Mutating a nanobody against a Chloroflexota pyridoxamine 5'-phosphate oxidase N-terminal domain-containing protein

Target sequence: MFDEQMRSVLSQAVIVRFTTIRPDGYPHTVPVWFMLDGEELALFSVRDNRKVKNALANPKGCIAIGGDPVGSPCYLIDGDLVVADDRDQEMATRITRHYEEPDKAEEYLQSWQNEDFVVLRLKPRRVVKIS

Starting nanobody sequence: QVQLVESGGGLVQPGGSLRLSCAASGFTFSDYNMGWFRQDPGKEREFVAALLIEDGSTAYADSVKGRFTISRDNAKNTLYLQMNNPKPEDTAVYYCARWFAPINKVSTKLVQYWGQGTQVTVSS

Residues are numbered sequentially along each chain, not by an antibody scheme. All structures and binding effects were predicted from computer models, and none was measured.

The site spanned strands, helices and loops of the target. At the start, the nanobody's CDR1 lay against target Ile15, with its Asp31 forming a salt bridge to target Arg17. In CDR2, Ile53 met target Pro31, and Glu54 paired with target Lys51. CDR3 covered a largely hydrophobic surface that included target Trp33, Phe44, Val46, Tyr108, Trp112 and Phe117. Each candidate was made from the reference, meaning the best design up to that point, and compared with it.

1. P102F/I103F appeared beneficial to predicted binding and became the reference. In CDR3, Phe102 kept proline's contacts with target Phe44 and Trp112, lost Trp33, and made a backbone hydrogen bond to target Asn49. Phe103 kept isoleucine's contacts with target Val46, Trp112 and Phe117 and also reached Glu115. Nearby, binder Phe100 traded target Pro31 and Val32 for Tyr108 and Trp112. Larger rings plausibly suited this aromatic surface, though this candidate could not separate the mutations.

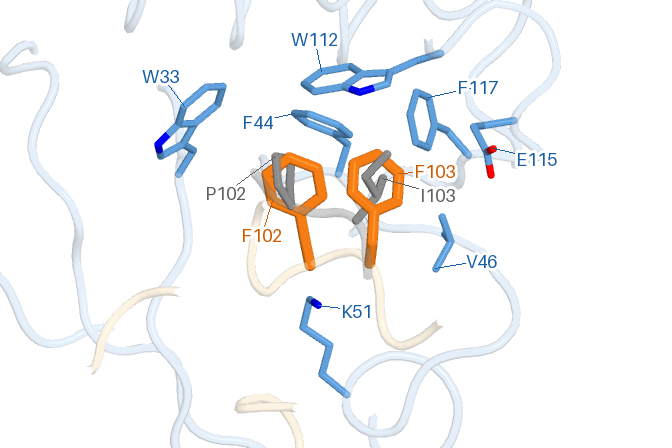
P102F/I103F near target Trp33, Phe44, Val46, Trp112 and Phe117, with old side chains gray, new ones orange and target residues blue. In every panel, a dashed line is a polar contact in that particular model; the discussion ignores those that don't recur across predictions.

2. When E54I/Y113G was introduced, the predicted complex was much weaker, and the model could not place the nanobody reliably. Binder Glu54 had nestled among target His28, Val30, Asn49 and Arg50, engaging Lys51 through a salt bridge and a hydrogen bond to its backbone. Isoleucine can make neither bond. CDR3's Tyr113 had only grazed target Lys104 and Tyr108, so Glu54 was the likelier loss, although the two changed together.

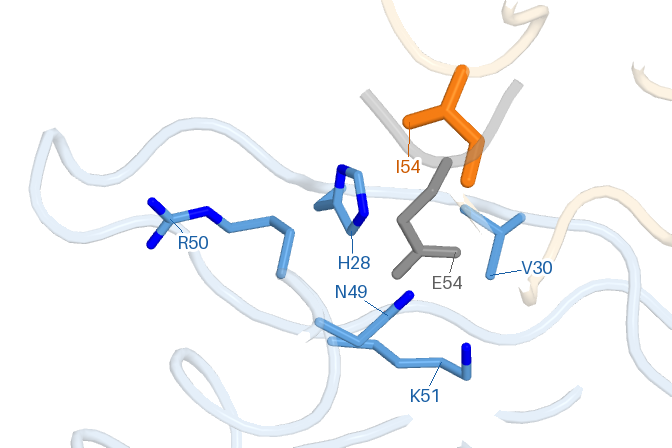
E54I beside target His28, Val30, Asn49, Arg50 and Lys51.

3. The E54Q variant was predicted to bind the target less well than the reference. Glutamine still touched target Val30 and hydrogen-bonded to Asn49 and Lys51, but the salt bridge and the contacts with His28 and Arg50 disappeared. Since glutamine is nearly glutamate's shape, the negative charge probably mattered beside these basic residues.

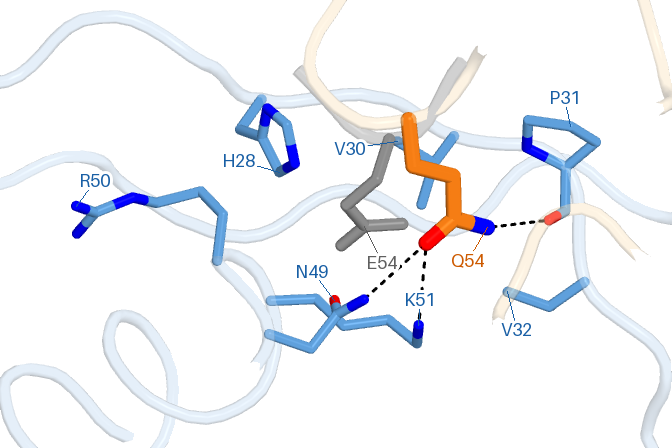
E54Q among target His28, Val30, Asn49, Arg50 and Lys51.

4. In terms of predicted binding, A101T made the nanobody inferior to the reference. CDR3's Ala101 had only brushed target Pro31, whereas threonine hydrogen-bonded to that residue's backbone. However, binder Asp31 lost touch with target Ile15. The branched side chain may have cost more in fit than the new bond returned.

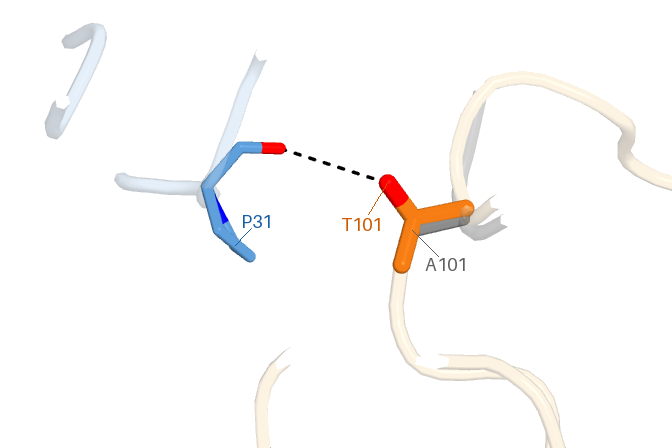
A101T next to target Pro31.

5. The predicted affinity conferred by E54R/K105L trailed far behind that of the reference, and no trustworthy binding arrangement emerged. The mutations removed the charges behind the salt bridges from binder Glu54 to target Lys51 and from CDR3's Lys105 to target Glu115. Arginine might also have been repelled by target Arg50 and Lys51. Either mutation could have contributed.

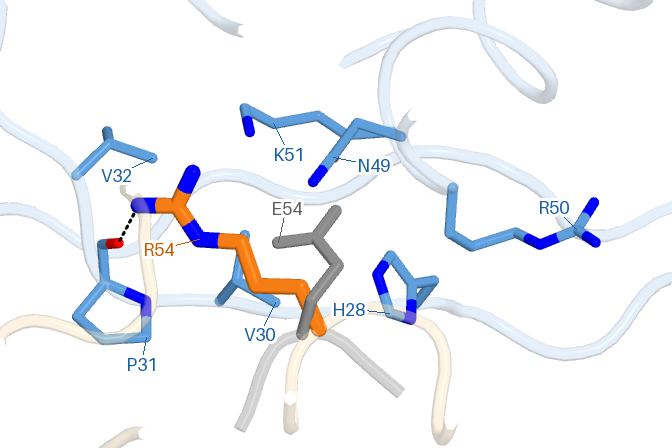
E54R near target His28, Asn49, Arg50 and Lys51.

6. Following F102G, the modelled complex was less stable. Glycine made backbone hydrogen bonds to target Ser45 and Lys51 instead of Asn49, but had no ring to rest against Phe44 and Trp112. Binder Phe103 shifted from target Glu115 to Phe44, and binder Phe100 lost target Tyr108 and Trp112. The ring at 102 apparently both filled space and positioned its neighbours.

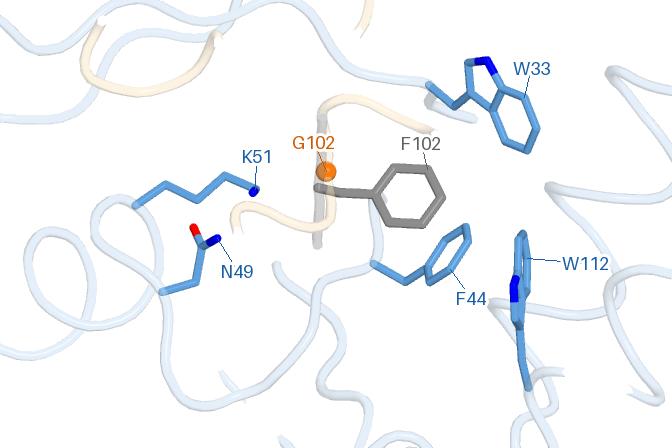
F102G with target Trp33, Phe44, Asn49, Lys51 and Trp112.

7. F103N/Y113R appeared detrimental to predicted binding. The small, polar Asn103 only skimmed target Val46, giving up Trp112, Glu115 and Phe117. Arg113 hydrogen-bonded to target Tyr108 but brought a positive charge close to target Lys104, and binder Gln112 lost its hydrogen bond to that tyrosine. Lost packing and repulsion were both plausible causes.

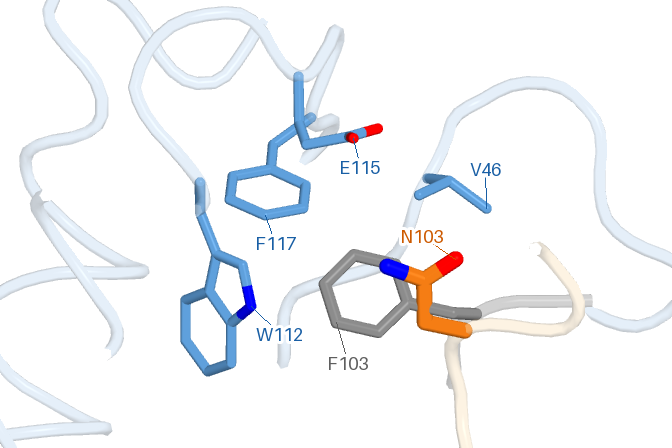
F103N facing target Val46, Trp112, Glu115 and Phe117.

8. When D31N was introduced, predicted binding was about the same, and the reference kept its aspartate. In CDR1, asparagine stayed against target Ile15, lost Pro31, and replaced the salt bridge to Arg17 with a hydrogen bond. A neutral polar partner thus seemed sufficient for this arginine.

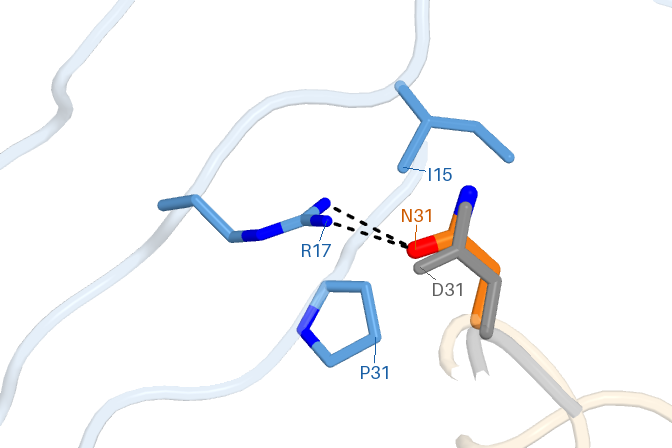
D31N beside target Ile15, Arg17 and Pro31.

9. The F103Y variant was predicted to be a far worse binder than the reference. Tyrosine met the same target residues as phenylalanine, namely Val46, Trp112, Glu115 and Phe117, while binder Gln112 lost its hydrogen bond to target Tyr108. These contacts did not explain so large a drop. Burying a hydroxyl without a partner was one possible cost.

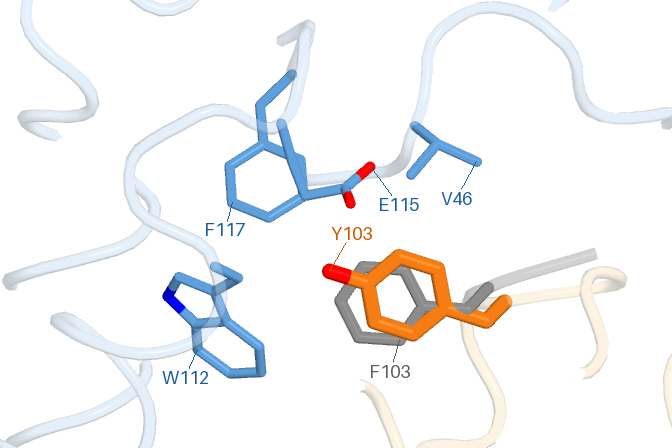
F103Y against target Val46, Trp112, Glu115 and Phe117.

10. E54R/F102L presumably left the nanobody far inferior to the reference in binding, and the model found no dependable complex. Arginine again reversed the charge facing target Lys51, while leucine replaced the ring that had met target Phe44 and Trp112. Both candidates containing E54R fared this way, which cast suspicion on it, but leucine's own effect remained unknown.

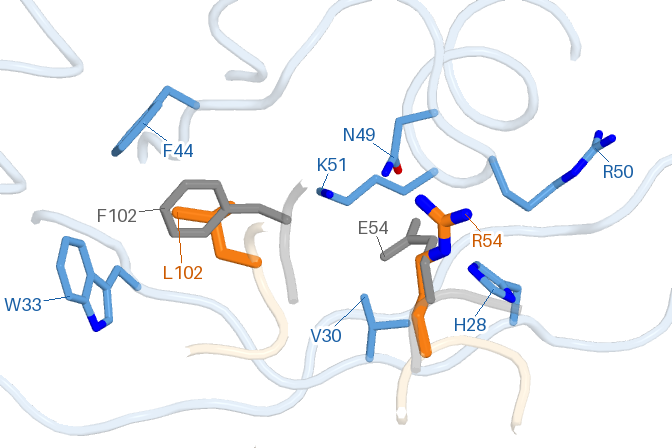
E54R/F102L near target His28, Trp33, Phe44, Asn49, Arg50 and Lys51.

11. The predicted affinity conferred by A101S exceeded that of the reference, so serine was carried forward. Where alanine had made only glancing contact, serine hydrogen-bonded to the backbone of target Pro31. Threonine had made that bond too, but serine did so without costing binder Asp31 its contact with target Ile15. The position seemed to have room for a hydroxyl but not an extra methyl.

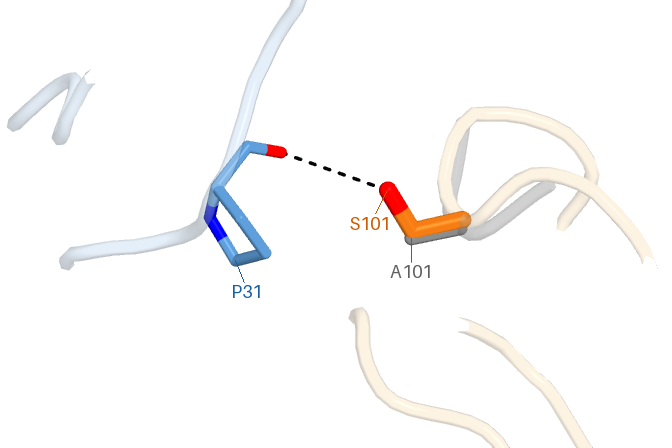
A101S next to target Pro31.

12. Following E54Y, the modelled complex was far less stable. Tyrosine touched only target Arg50. Gone were glutamate's contacts with target His28 and Asn49, its hydrogen bonds to the backbone of Arg50 and Lys51, and the Lys51 salt bridge. A bulky neutral ring was apparently a poor substitute for a carboxylate here.

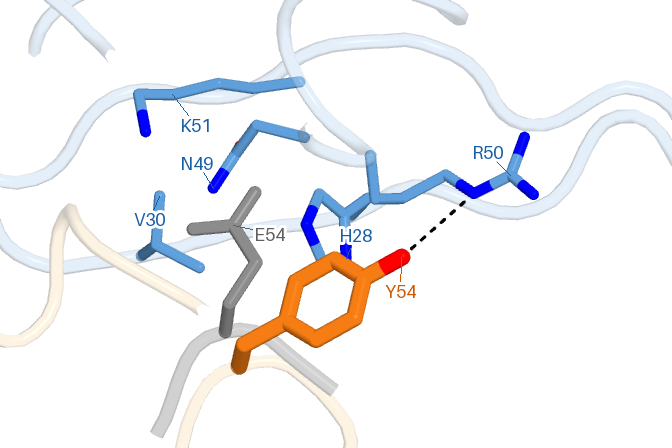
E54Y beside target His28, Asn49, Arg50 and Lys51.

13. F100P appeared beneficial to predicted binding and joined the reference. In CDR3, proline kept phenylalanine's contacts with target Trp33 and Trp112 but gave up Tyr108. Binder Tyr32 gained a hydrogen bond to target Trp33, binder Leu110 reached target Glu115, and binder Gln112 exchanged a hydrogen bond to target Tyr108 for one to Glu100. The compact, rigid proline may have helped the surrounding loops settle.

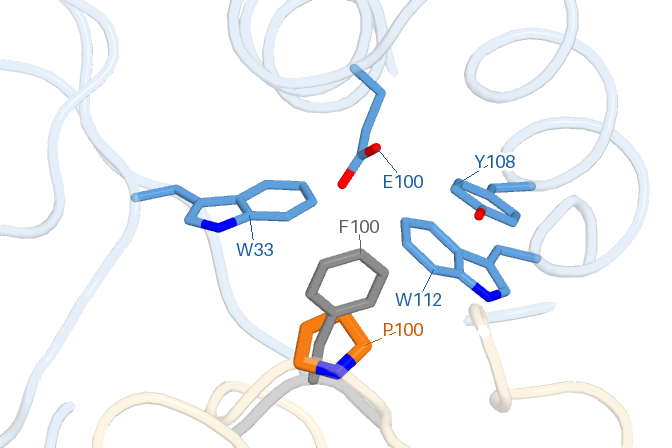
F100P with target Trp33, Glu100, Tyr108 and Trp112.

14. When D31F was introduced, the predicted complex was weaker. Phenylalanine still lay against target Ile15 and Pro31 but offered Arg17 no polar partner. Target Trp33 also lost its hydrogen bond with binder Tyr32 and its contact with binder Pro100. Given that asparagine had been tolerated, lost polarity or added bulk seemed a likelier cause than lost charge.

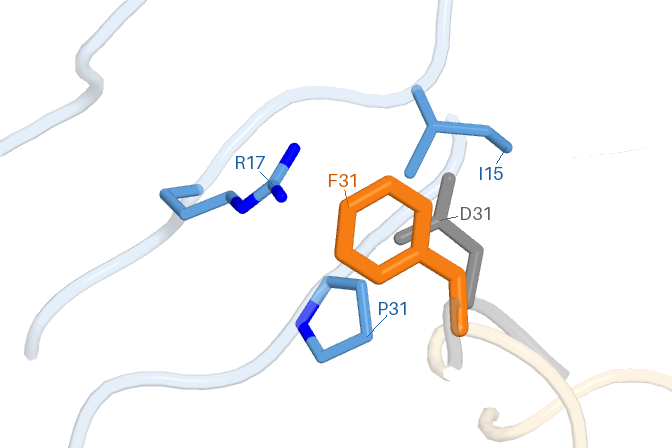
D31F beside target Ile15, Arg17 and Pro31.

15. The F102Y variant was predicted to bind far less well than the reference. Tyrosine retained contact with target Trp33, Phe44 and Ser45 and added backbone hydrogen bonds to Ser45 and Lys51. Yet it lost target Trp112, and binder Pro100 lost target Trp33. The hydroxyl may have unseated the ring, and as with glycine, extra backbone bonds did not compensate.

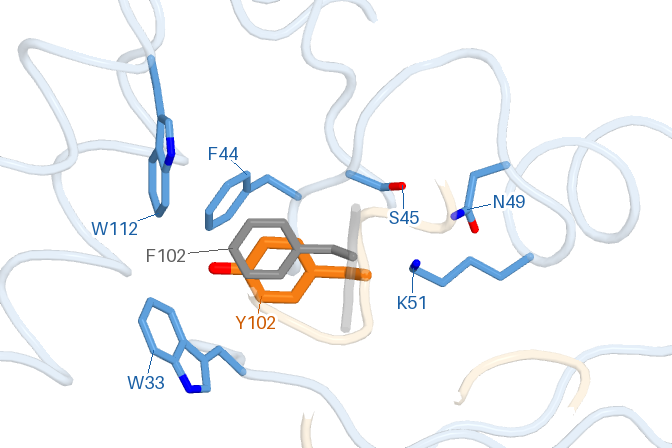
F102Y among target Trp33, Phe44, Ser45, Asn49, Lys51 and Trp112.

16. In terms of predicted binding, F103I left the nanobody inferior to the reference. The restored isoleucine reached target Trp112 and Phe117 but not Val46 or Glu115, and binder Phe102 lost its backbone hydrogen bond to target Asn49. This single reversion suggested that the broader phenylalanine filled the space better, at least in this version of the loop.

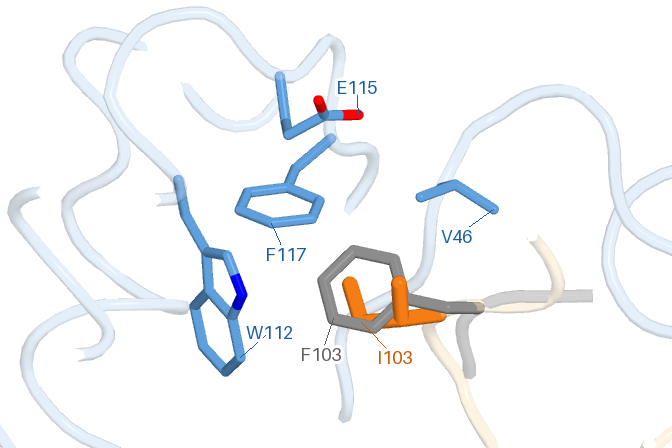
F103I facing target Val46, Trp112, Glu115 and Phe117.

17. The predicted affinity conferred by Q112F trailed that of the reference. Near the end of CDR3, phenylalanine preserved glutamine's contacts with target Trp33 and Tyr108, including the backbone hydrogen bond to Tyr108, and added target Trp112. It could not hydrogen-bond to target Glu100, however, and that polar link seemed worth more than the added packing.

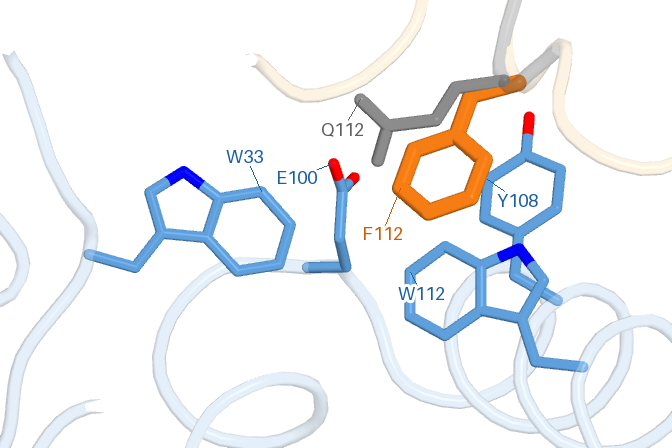
Q112F near target Trp33, Glu100, Tyr108 and Trp112.

18. Following S30N/D31L, the modelled complex was much less stable. In CDR1, Ser30 had grazed target Pro31, while Asn30 made no lasting contact. Leu31 touched target Ile15, Arg17 and Pro31 but could not form the salt bridge. Binder Tyr32 lost its hydrogen bond to target Trp33, and binder Glu54 left target His28 while gaining a bond to Asn49. The result echoed D31F, though S30N may have shared responsibility.

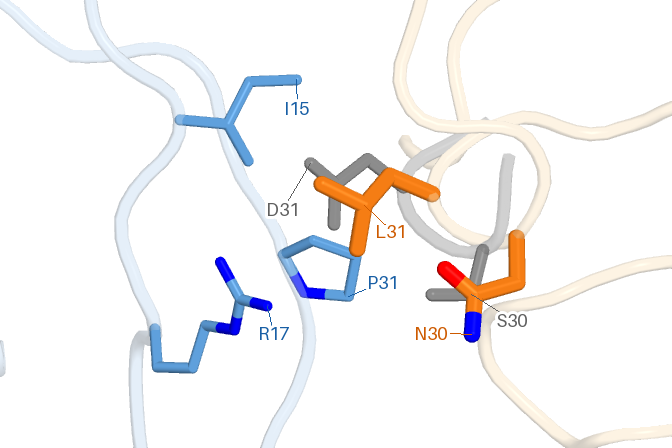
S30N/D31L beside target Ile15, Arg17 and Pro31.

The best design overall was candidate 13, carrying F100P/A101S/P102F/I103F. Its interface was modelled with confidence, and it was predicted to bind far better than the starting nanobody.

Final sequence: QVQLVESGGGLVQPGGSLRLSCAASGFTFSDYNMGWFRQDPGKEREFVAALLIEDGSTAYADSVKGRFTISRDNAKNTLYLQMNNPKPEDTAVYYCARWPSFFNKVSTKLVQYWGQGTQVTVSS

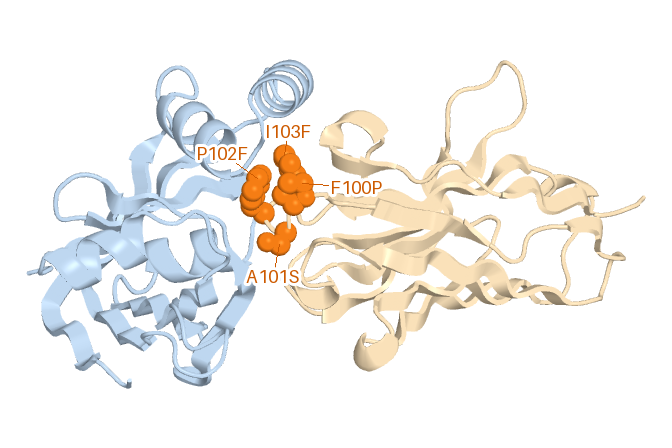
The whole final complex, with the target pale blue, the nanobody pale orange and side chains that differ from the start as orange spheres.

The predictions favored a closely fitted hydrophobic CDR3 supported by specific polar contacts. At binder positions 102 and 103, they favored phenylalanines spread across target Trp33, Phe44, Val46, Trp112 and Phe117. Ahead of these, they preferred a compact proline at 100, against the target's tryptophans, and a small serine at 101, bonded to the backbone of target Pro31.

Around that core, the models favored glutamate at binder position 54 for target Lys51, aspartate or asparagine at 31 for target Arg17, and a hydrogen-bonding glutamine at 112 for target Glu100. They disfavored tyrosine at 102 or 103, smaller side chains at either, threonine at 101, loss of the negative charge at 54, and hydrophobic replacements at 31 or 112. An added hydrogen bond or aromatic contact was not enough when it came at the expense of the existing fit.